The target was ficolin-1-like from Physella acuta.

Target sequence: MKRCYAEREVMTMLGKNFLCDTKTDGGGWILIQRRIKPGVDFVRNWEEYKQGFGTLTGDFWIGLDFIYSLITQHSYELRVDMKYQNRSYYAKYHTFSIANEADKFRLTVTGWSGTTGDSFYAQNNKQFYTIDRPSANTCTEHYQAGWWWGNCYSVFLNGLWNETRRWNGIHWDSLGQGVTTLQSAEMKLRKKNY

Starting minibinder sequence: SLLERVAEQAAANASSEERRRQYGLEARAFARHYLHVIEDLPPEMSDLAEALERLIERMAAGEIDYDEYIRTGQEILAEVKRRKQ

Folding the sequences together gives this model.
Amino acid sequence: MKRCYAEREVMTMLGKNFLCDTKTDGGGWILIQRRIKPGVDFVRNWEEYKQGFGTLTGDFWIGLDFIYSLITQHSYELRVDMKYQNRSYYAKYHTFSIANEADKFRLTVTGWSGTTGDSFYAQNNKQFYTIDRPSANTCTEHYQAGWWWGNCYSVFLNGLWNETRRWNGIHWDSLGQGVTTLQSAEMKLRKKNY
Amino acid sequence: SLLERVAEQAAANASSEERRRQYGLEARAFARHYLHVIEDLPPEMSDLAEALERLIERMAAGEIDYDEYIRTGQEILAEVKRRKQ
Repeated sequence: MKRCYAEREVMTMLGKNFLCDTKTDGGGWILIQRRIKPGVDFVRNWEEYKQGFGTLTGDFWIGLDFIYSLITQHSYELRVDMKYQNRSYYAKYHTFSIANEADKFRLTVTGWSGTTGDSFYAQNNKQFYTIDRPSANTCTEHYQAGWWWGNCYSVFLNGLWNETRRWNGIHWDSLGQGVTTLQSAEMKLRKKNY
Repeated sequence: SLLERVAEQAAANASSEERRRQYGLEARAFARHYLHVIEDLPPEMSDLAEALERLIERMAAGEIDYDEYIRTGQEILAEVKRRKQ
């Protein structure tokens, strides 16, 4: 597998273009999700969340099938970089994985470190849901974007930019006294022992 | 704040440090969602809105334990869903 050579370099693997972060924390990060500006709708169906959507120049979701293909080949760690109130924060998870589609891409996210507290723990061991394959509770109905819904979230990075409801924003609970709208977020994966 | 008090009371029900974090995070997440549902309910469902408000206040006051808080909340949300059908 080719290594990333430039900061924010576009790479191709398994027929899909993706971005690398070659500088943060020693580099080697594959971006799987980004929230930097309005324009991409995150209220999407199951197939769209599998295939990916958005643009490599704006907001995107890389696709659950691509993520699954990565984590079946190697063990990965997760990094989430966030901006809130003009300050940068991060969380790292030593173990990141998702199950196959038959188990609805169930999330494993453990081994936290960083500056934000471990709010993502609330989503650990939760299955993925979308508007056309909703959870049994009311979470998918109320928040609409695809996500690993518990009851419902302490972290919701696929949230909405338009704050028509204060609960539907891009959120990390341990920031901002429990009501947070992030200015930006990036989810990125790196092979363990990189 | 109300969400902070809910988290503190729920965490106090835990028998281990790991459970304290889990209970606090989950109870706060439930309360956030209950508040969202309350804001969305139509007037004809005001009894369910009041039930959710009371549930949050009882948890924040330490009058019920974590298991009762979760179970009762899930029952109220199931009734909300049933009435909307």

All structures and binding outcomes were predicted from models of the binder–target complex, not measured.

The first candidate changed binder leucine 25 to asparagine, arginine 28 to lysine and lysine 84 to arginine, and its predicted hold was looser than that of the parent sequence. In the binder's second helix, Leu25 had rested against target Tyr121 and Arg28 had formed a salt bridge with target Asp173. Lys84, in the fourth helix, had no stable contact. The candidate could not be placed reliably and was dropped.

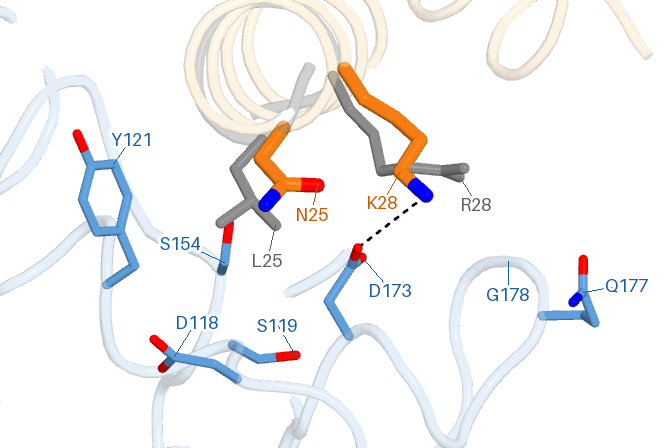
Leucine 25 to asparagine and arginine 28 to lysine near target Tyr121 and Asp173, with old side chains gray, new ones orange and target residues blue. The close-ups each come from a single predicted structure, whose polar contacts are dashed; the text follows the consensus of the predictions, so the two can differ.

With glutamine 22 changed to arginine and alanine 29 to isoleucine, modeled binding was less favorable. Binder Gln22 had lain against target Tyr121, while Ala29 had only grazed the target loop from Asn151 to Ser154. The new binding geometry was too uncertain to explain the loss, and the parent sequence stood.

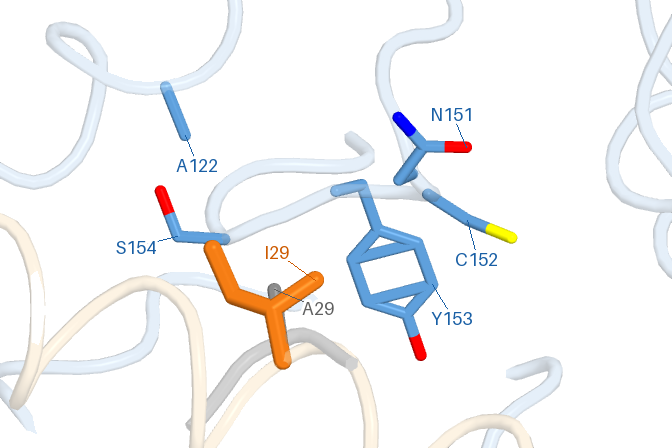
Alanine 29 to isoleucine beside target Asn151 to Ser154.

Mutating leucine 25 to lysine, phenylalanine 30 to tryptophan and arginine 32 to tyrosine made predicted binding deteriorate. Binder Phe30 had shared a backbone hydrogen bond with target Asn151. Arg32 had hydrogen-bonded to the backbone of target Tyr153, lain against Tyr153 and Trp167, and paired with Asp173. Tyrosine lacks the charge for that pairing, but no dependable model emerged to confirm a cause. Nothing was retained.

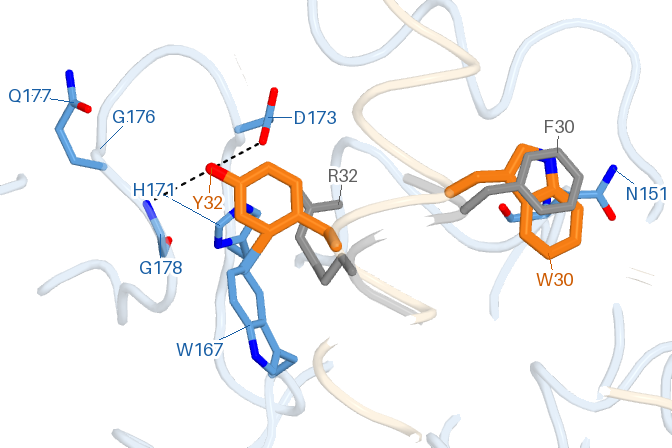
Arginine 32 to tyrosine and phenylalanine 30 to tryptophan near target Asn151, Trp167 and Asp173.

The candidate bearing arginine 21 to glutamine, glutamine 22 to arginine and histidine 36 to isoleucine was predicted to engage the target more tightly. Binder position 21 stayed peripheral, and Arg22 kept the contact with target Tyr121. Ile36 gave up histidine's hydrogen bonds to target Tyr143 and Arg165 but still met His142 and Trp167, rings that plausibly suit a nonpolar neighbor. Binder Asp40 also gained a salt bridge with target Arg166. All three mutations entered the parent sequence.

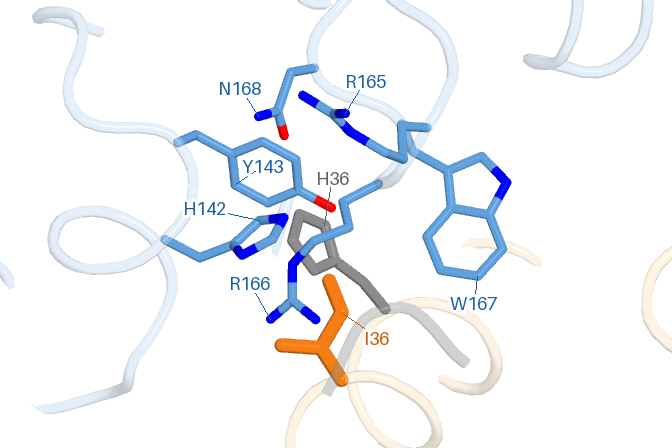
Histidine 36 to isoleucine near target His142, Tyr143 and Trp167.

Against this new parent sequence, tyrosine 23 to glutamine with tyrosine 34 to leucine gave tighter computed binding. Neither position touched the target consistently, before or after, so the effect was probably indirect. Binder His33 gained a hydrogen bond to target Tyr143, and binder Gln74 one to target Asn151. Both mutations were kept.

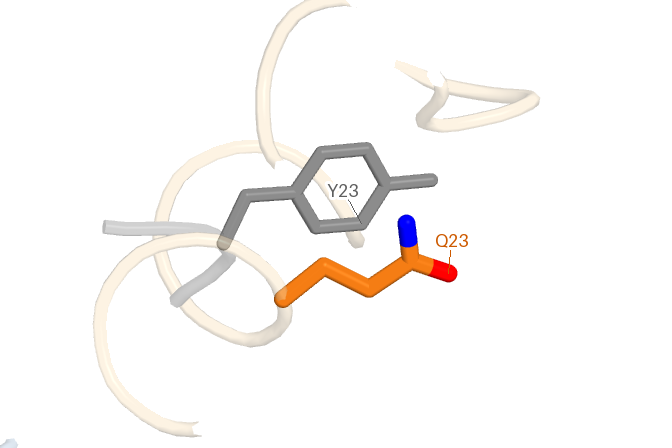
Tyrosine 23 to glutamine, with no target residue close enough to draw.

With arginine 28 changed to lysine and leucine 77 to alanine, predicted engagement waned. Binder Lys28 formed a salt bridge with target Asp173, whereas this parent's arginine had only brushed Gln177 and Gly178. However, the short Ala77 lost leucine's packing against target Thr138, and binder Lys81 lost its contacts with target Ser135 and Thr138. These fourth-helix losses may have outweighed the new charge pair. The candidate was discarded.

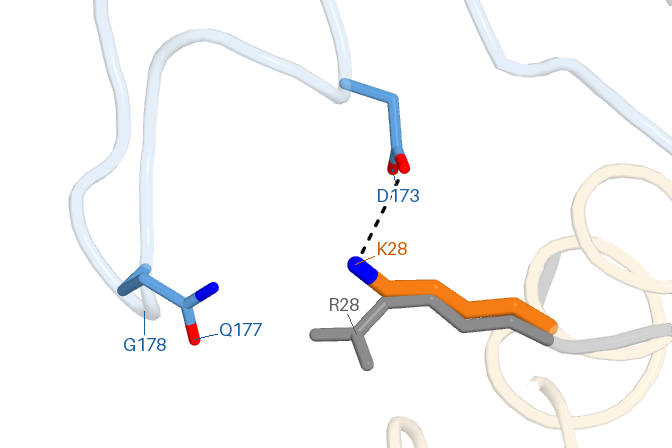
Arginine 28 to lysine near target Asp173, Gln177 and Gly178.

After mutation of arginine 22 to tryptophan, alanine 29 to methionine and arginine 32 to glutamate, the predicted hold was far looser. Binder Glu32 would bring a negative charge to where arginine had paired with target Asp173. Repulsion was plausible, but without a trustworthy model it could not be separated from the added bulk at positions 22 and 29. The parent sequence stood.

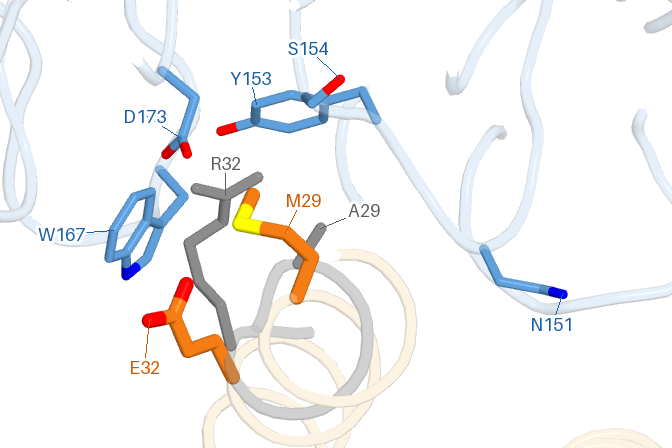
Alanine 29 to methionine and arginine 32 to glutamate near target Tyr153, Trp167 and Asp173.

The candidate with glutamine 21 to asparagine, phenylalanine 30 to arginine and arginine 32 to lysine was predicted to bind less favorably. Binder Asn21 remained peripheral, while Arg30 lost the packing and backbone hydrogen bond with target Asn151. Lys32 preserved the salt bridge to target Asp173 but no longer lay against Tyr153. A poorer fit to this loop may have been responsible, and nothing was kept.

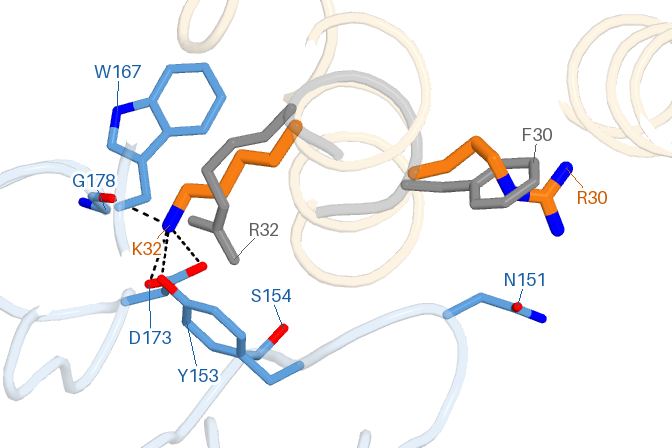
Arginine 32 to lysine and phenylalanine 30 to arginine near target Asn151, Tyr153 and Asp173.

With arginine 22 changed to glutamate and leucine 25 to threonine, predicted binding persisted essentially unchanged. Both new binder residues touched and hydrogen-bonded to target Tyr121, which Arg22 had packed against and Leu25 had only skimmed. The added bonds brought no evident benefit, perhaps because they merely replaced bonds to water. The parent sequence was retained.

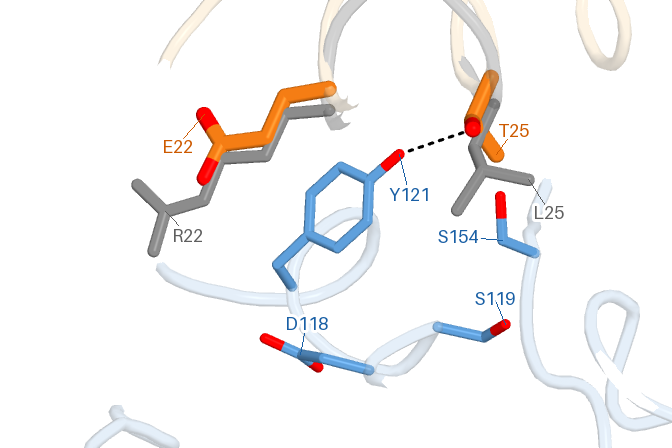
Leucine 25 to threonine and arginine 22 to glutamate near target Tyr121.

The binder bearing phenylalanine 30 to leucine and lysine 81 to histidine was expected to engage the target more tightly. Leu30 preserved both the packing and the backbone bond with target Asn151. His81 settled against target Ala136, giving up lysine's contacts, including a salt bridge to Glu141 that binder Lys84 took over. Binder His33 shifted from target Tyr143 toward Asn137 and Cys139. This rearrangement may have improved the fit, and both mutations were carried forward.

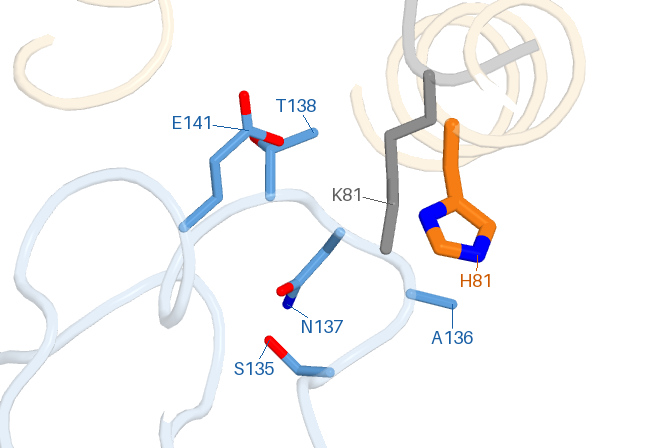
Lysine 81 to histidine near target Ala136 and Glu141.

Compared with the updated parent sequence, aspartate 40 to histidine alone gave weaker predicted binding. Binder Asp40 had paired with target Arg166, whereas the largely neutral histidine made only glancing contacts. Binder Leu30 also lost its hold on target Asn151. The result suggested that a negative charge suited this position, and aspartate stayed.

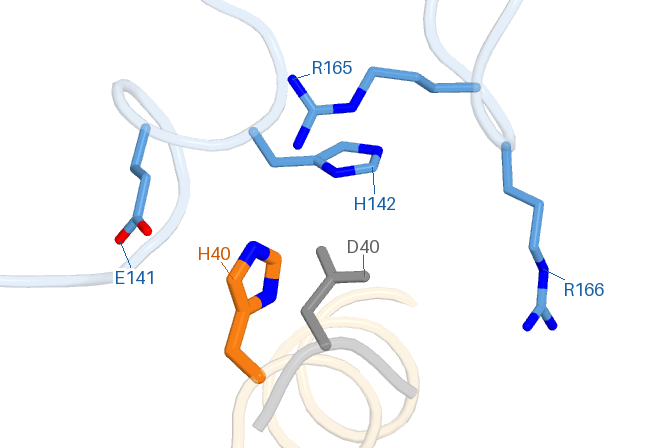
Aspartate 40 to histidine near target His142, Arg165 and Arg166.

With arginine 22 changed to histidine, arginine 32 to histidine and isoleucine 36 to leucine, modeled engagement fell sharply. Binder His22 still reached target Asp118 and Tyr121, and Leu36 still met target His142 and Trp167. The shorter His32, however, kept only target Trp167, losing Tyr153 and Asp173. That was the likeliest cause, and the candidate was dropped.

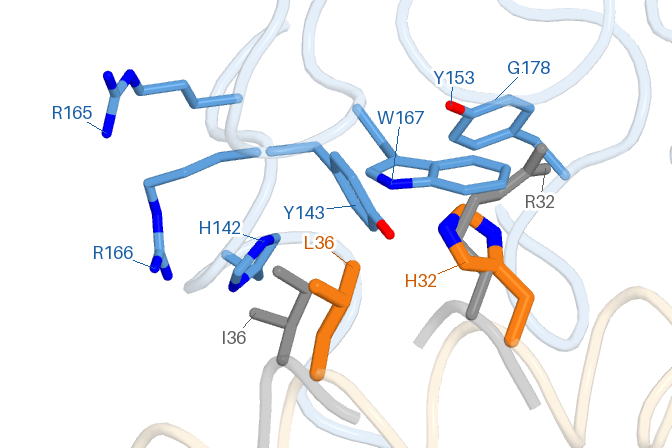
Isoleucine 36 to leucine and arginine 32 to histidine near target His142, Tyr153 and Trp167.

Mutating leucine 25 to glutamine, arginine 32 to asparagine and lysine 84 to leucine left the predicted hold far looser. Binder Gln25 exchanged packing on target Ser119 for a hydrogen bond to the Asp118 backbone. Asn32 retained only target Trp167, and Leu84 lost the salt bridge to target Glu141. Removing positive charge beside these target carboxylates probably contributed. None was adopted.

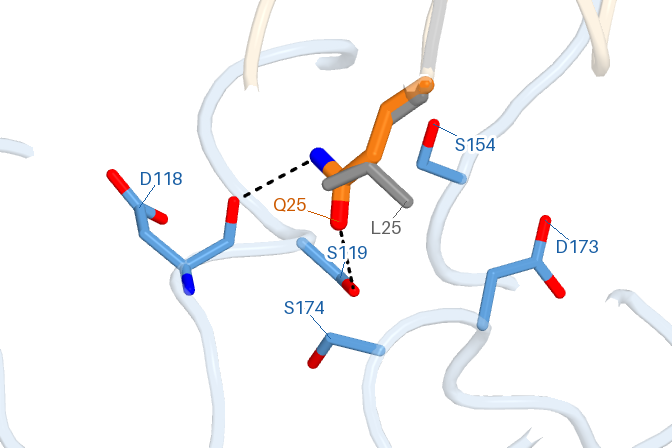
Leucine 25 to glutamine near target Asp118 and Ser119.

The candidate with arginine 32 to asparagine and isoleucine 36 to glutamate was computed to bind much less favorably. Asparagine lacked the reach and charge of binder Arg32, and glutamate would put a charge where Ile36 had met target His142, Arg166 and Trp167. The complex was too poorly defined to test either explanation, and the parent sequence stood.

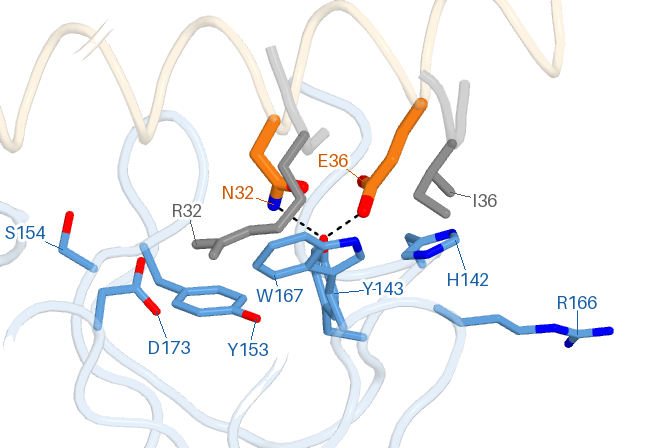
Isoleucine 36 to glutamate and arginine 32 to asparagine near target His142, Trp167 and Asp173.

With alanine 29 alone changed to isoleucine, predicted binding improved. Binder Ala29 had scarcely reached the target, whereas Ile29 packed against target Asn151, Tyr153 and Ser154, apparently filling spare room. The same mutation had fared worse alongside Arg22 in the starting sequence. Since Arg22 was present here too, the benefit seemed to depend on the other accumulated changes. Ile29 was kept.

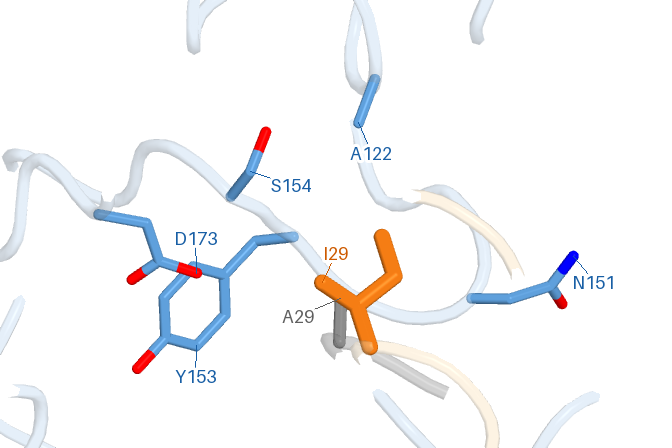
Alanine 29 to isoleucine beside target Asn151, Tyr153 and Ser154.

This candidate was the best overall, with a confidently modeled interface and far better predicted binding than the start. It carried Gln21, Arg22, Gln23, Ile29, Leu30, Leu34, Ile36 and His81.

Final sequence: SLLERVAEQAAANASSEERRQRQGLEARILARHLLIVIEDLPPEMSDLAEALERLIERMAAGEIDYDEYIRTGQEILAEVHRRKQ

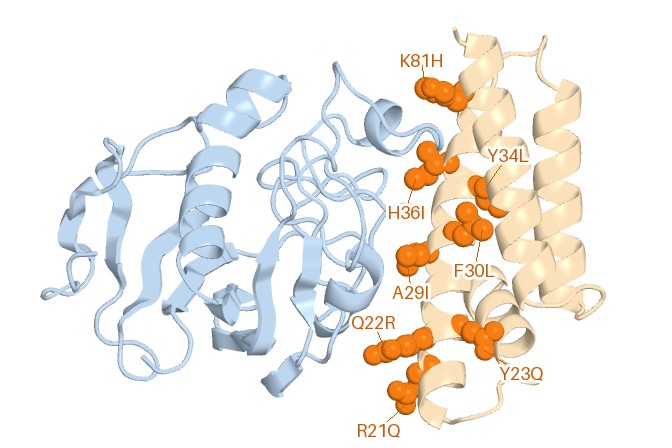
The final complex, with the target pale blue, the binder pale orange and side chains that differ from the start as orange spheres.

The predictions favored an interface carried by the binder's second helix, with a long, positive arginine at position 32 spanning target Tyr153, Trp167 and Asp173. Every candidate replacing it fared worse, although each also carried other mutations. Around it, the models favored nonpolar side chains: Ile29 and Leu30 against the target's Asn151 loop, and Ile36 against target His142 and Trp167. Of these, only Ile29 was tested alone. Binder His33 supplied hydrogen bonds to target Asn137 and Thr138.

The favored design also matched charges, with binder Glu39 and Asp40 facing target Arg166, Arg28 facing target Asp173 and Lys84 facing target Glu141. Its Leu77, Val80 and His81 covered target Ala136 to Thr138, while position 22, beside target Tyr121, appeared more tolerant. The predictions argued against shortening, neutralizing or reversing the charge of binder Arg32 and against removing the acid at position 40. More tentatively, they disfavored a charge at 30 or 36 and a small side chain at 77.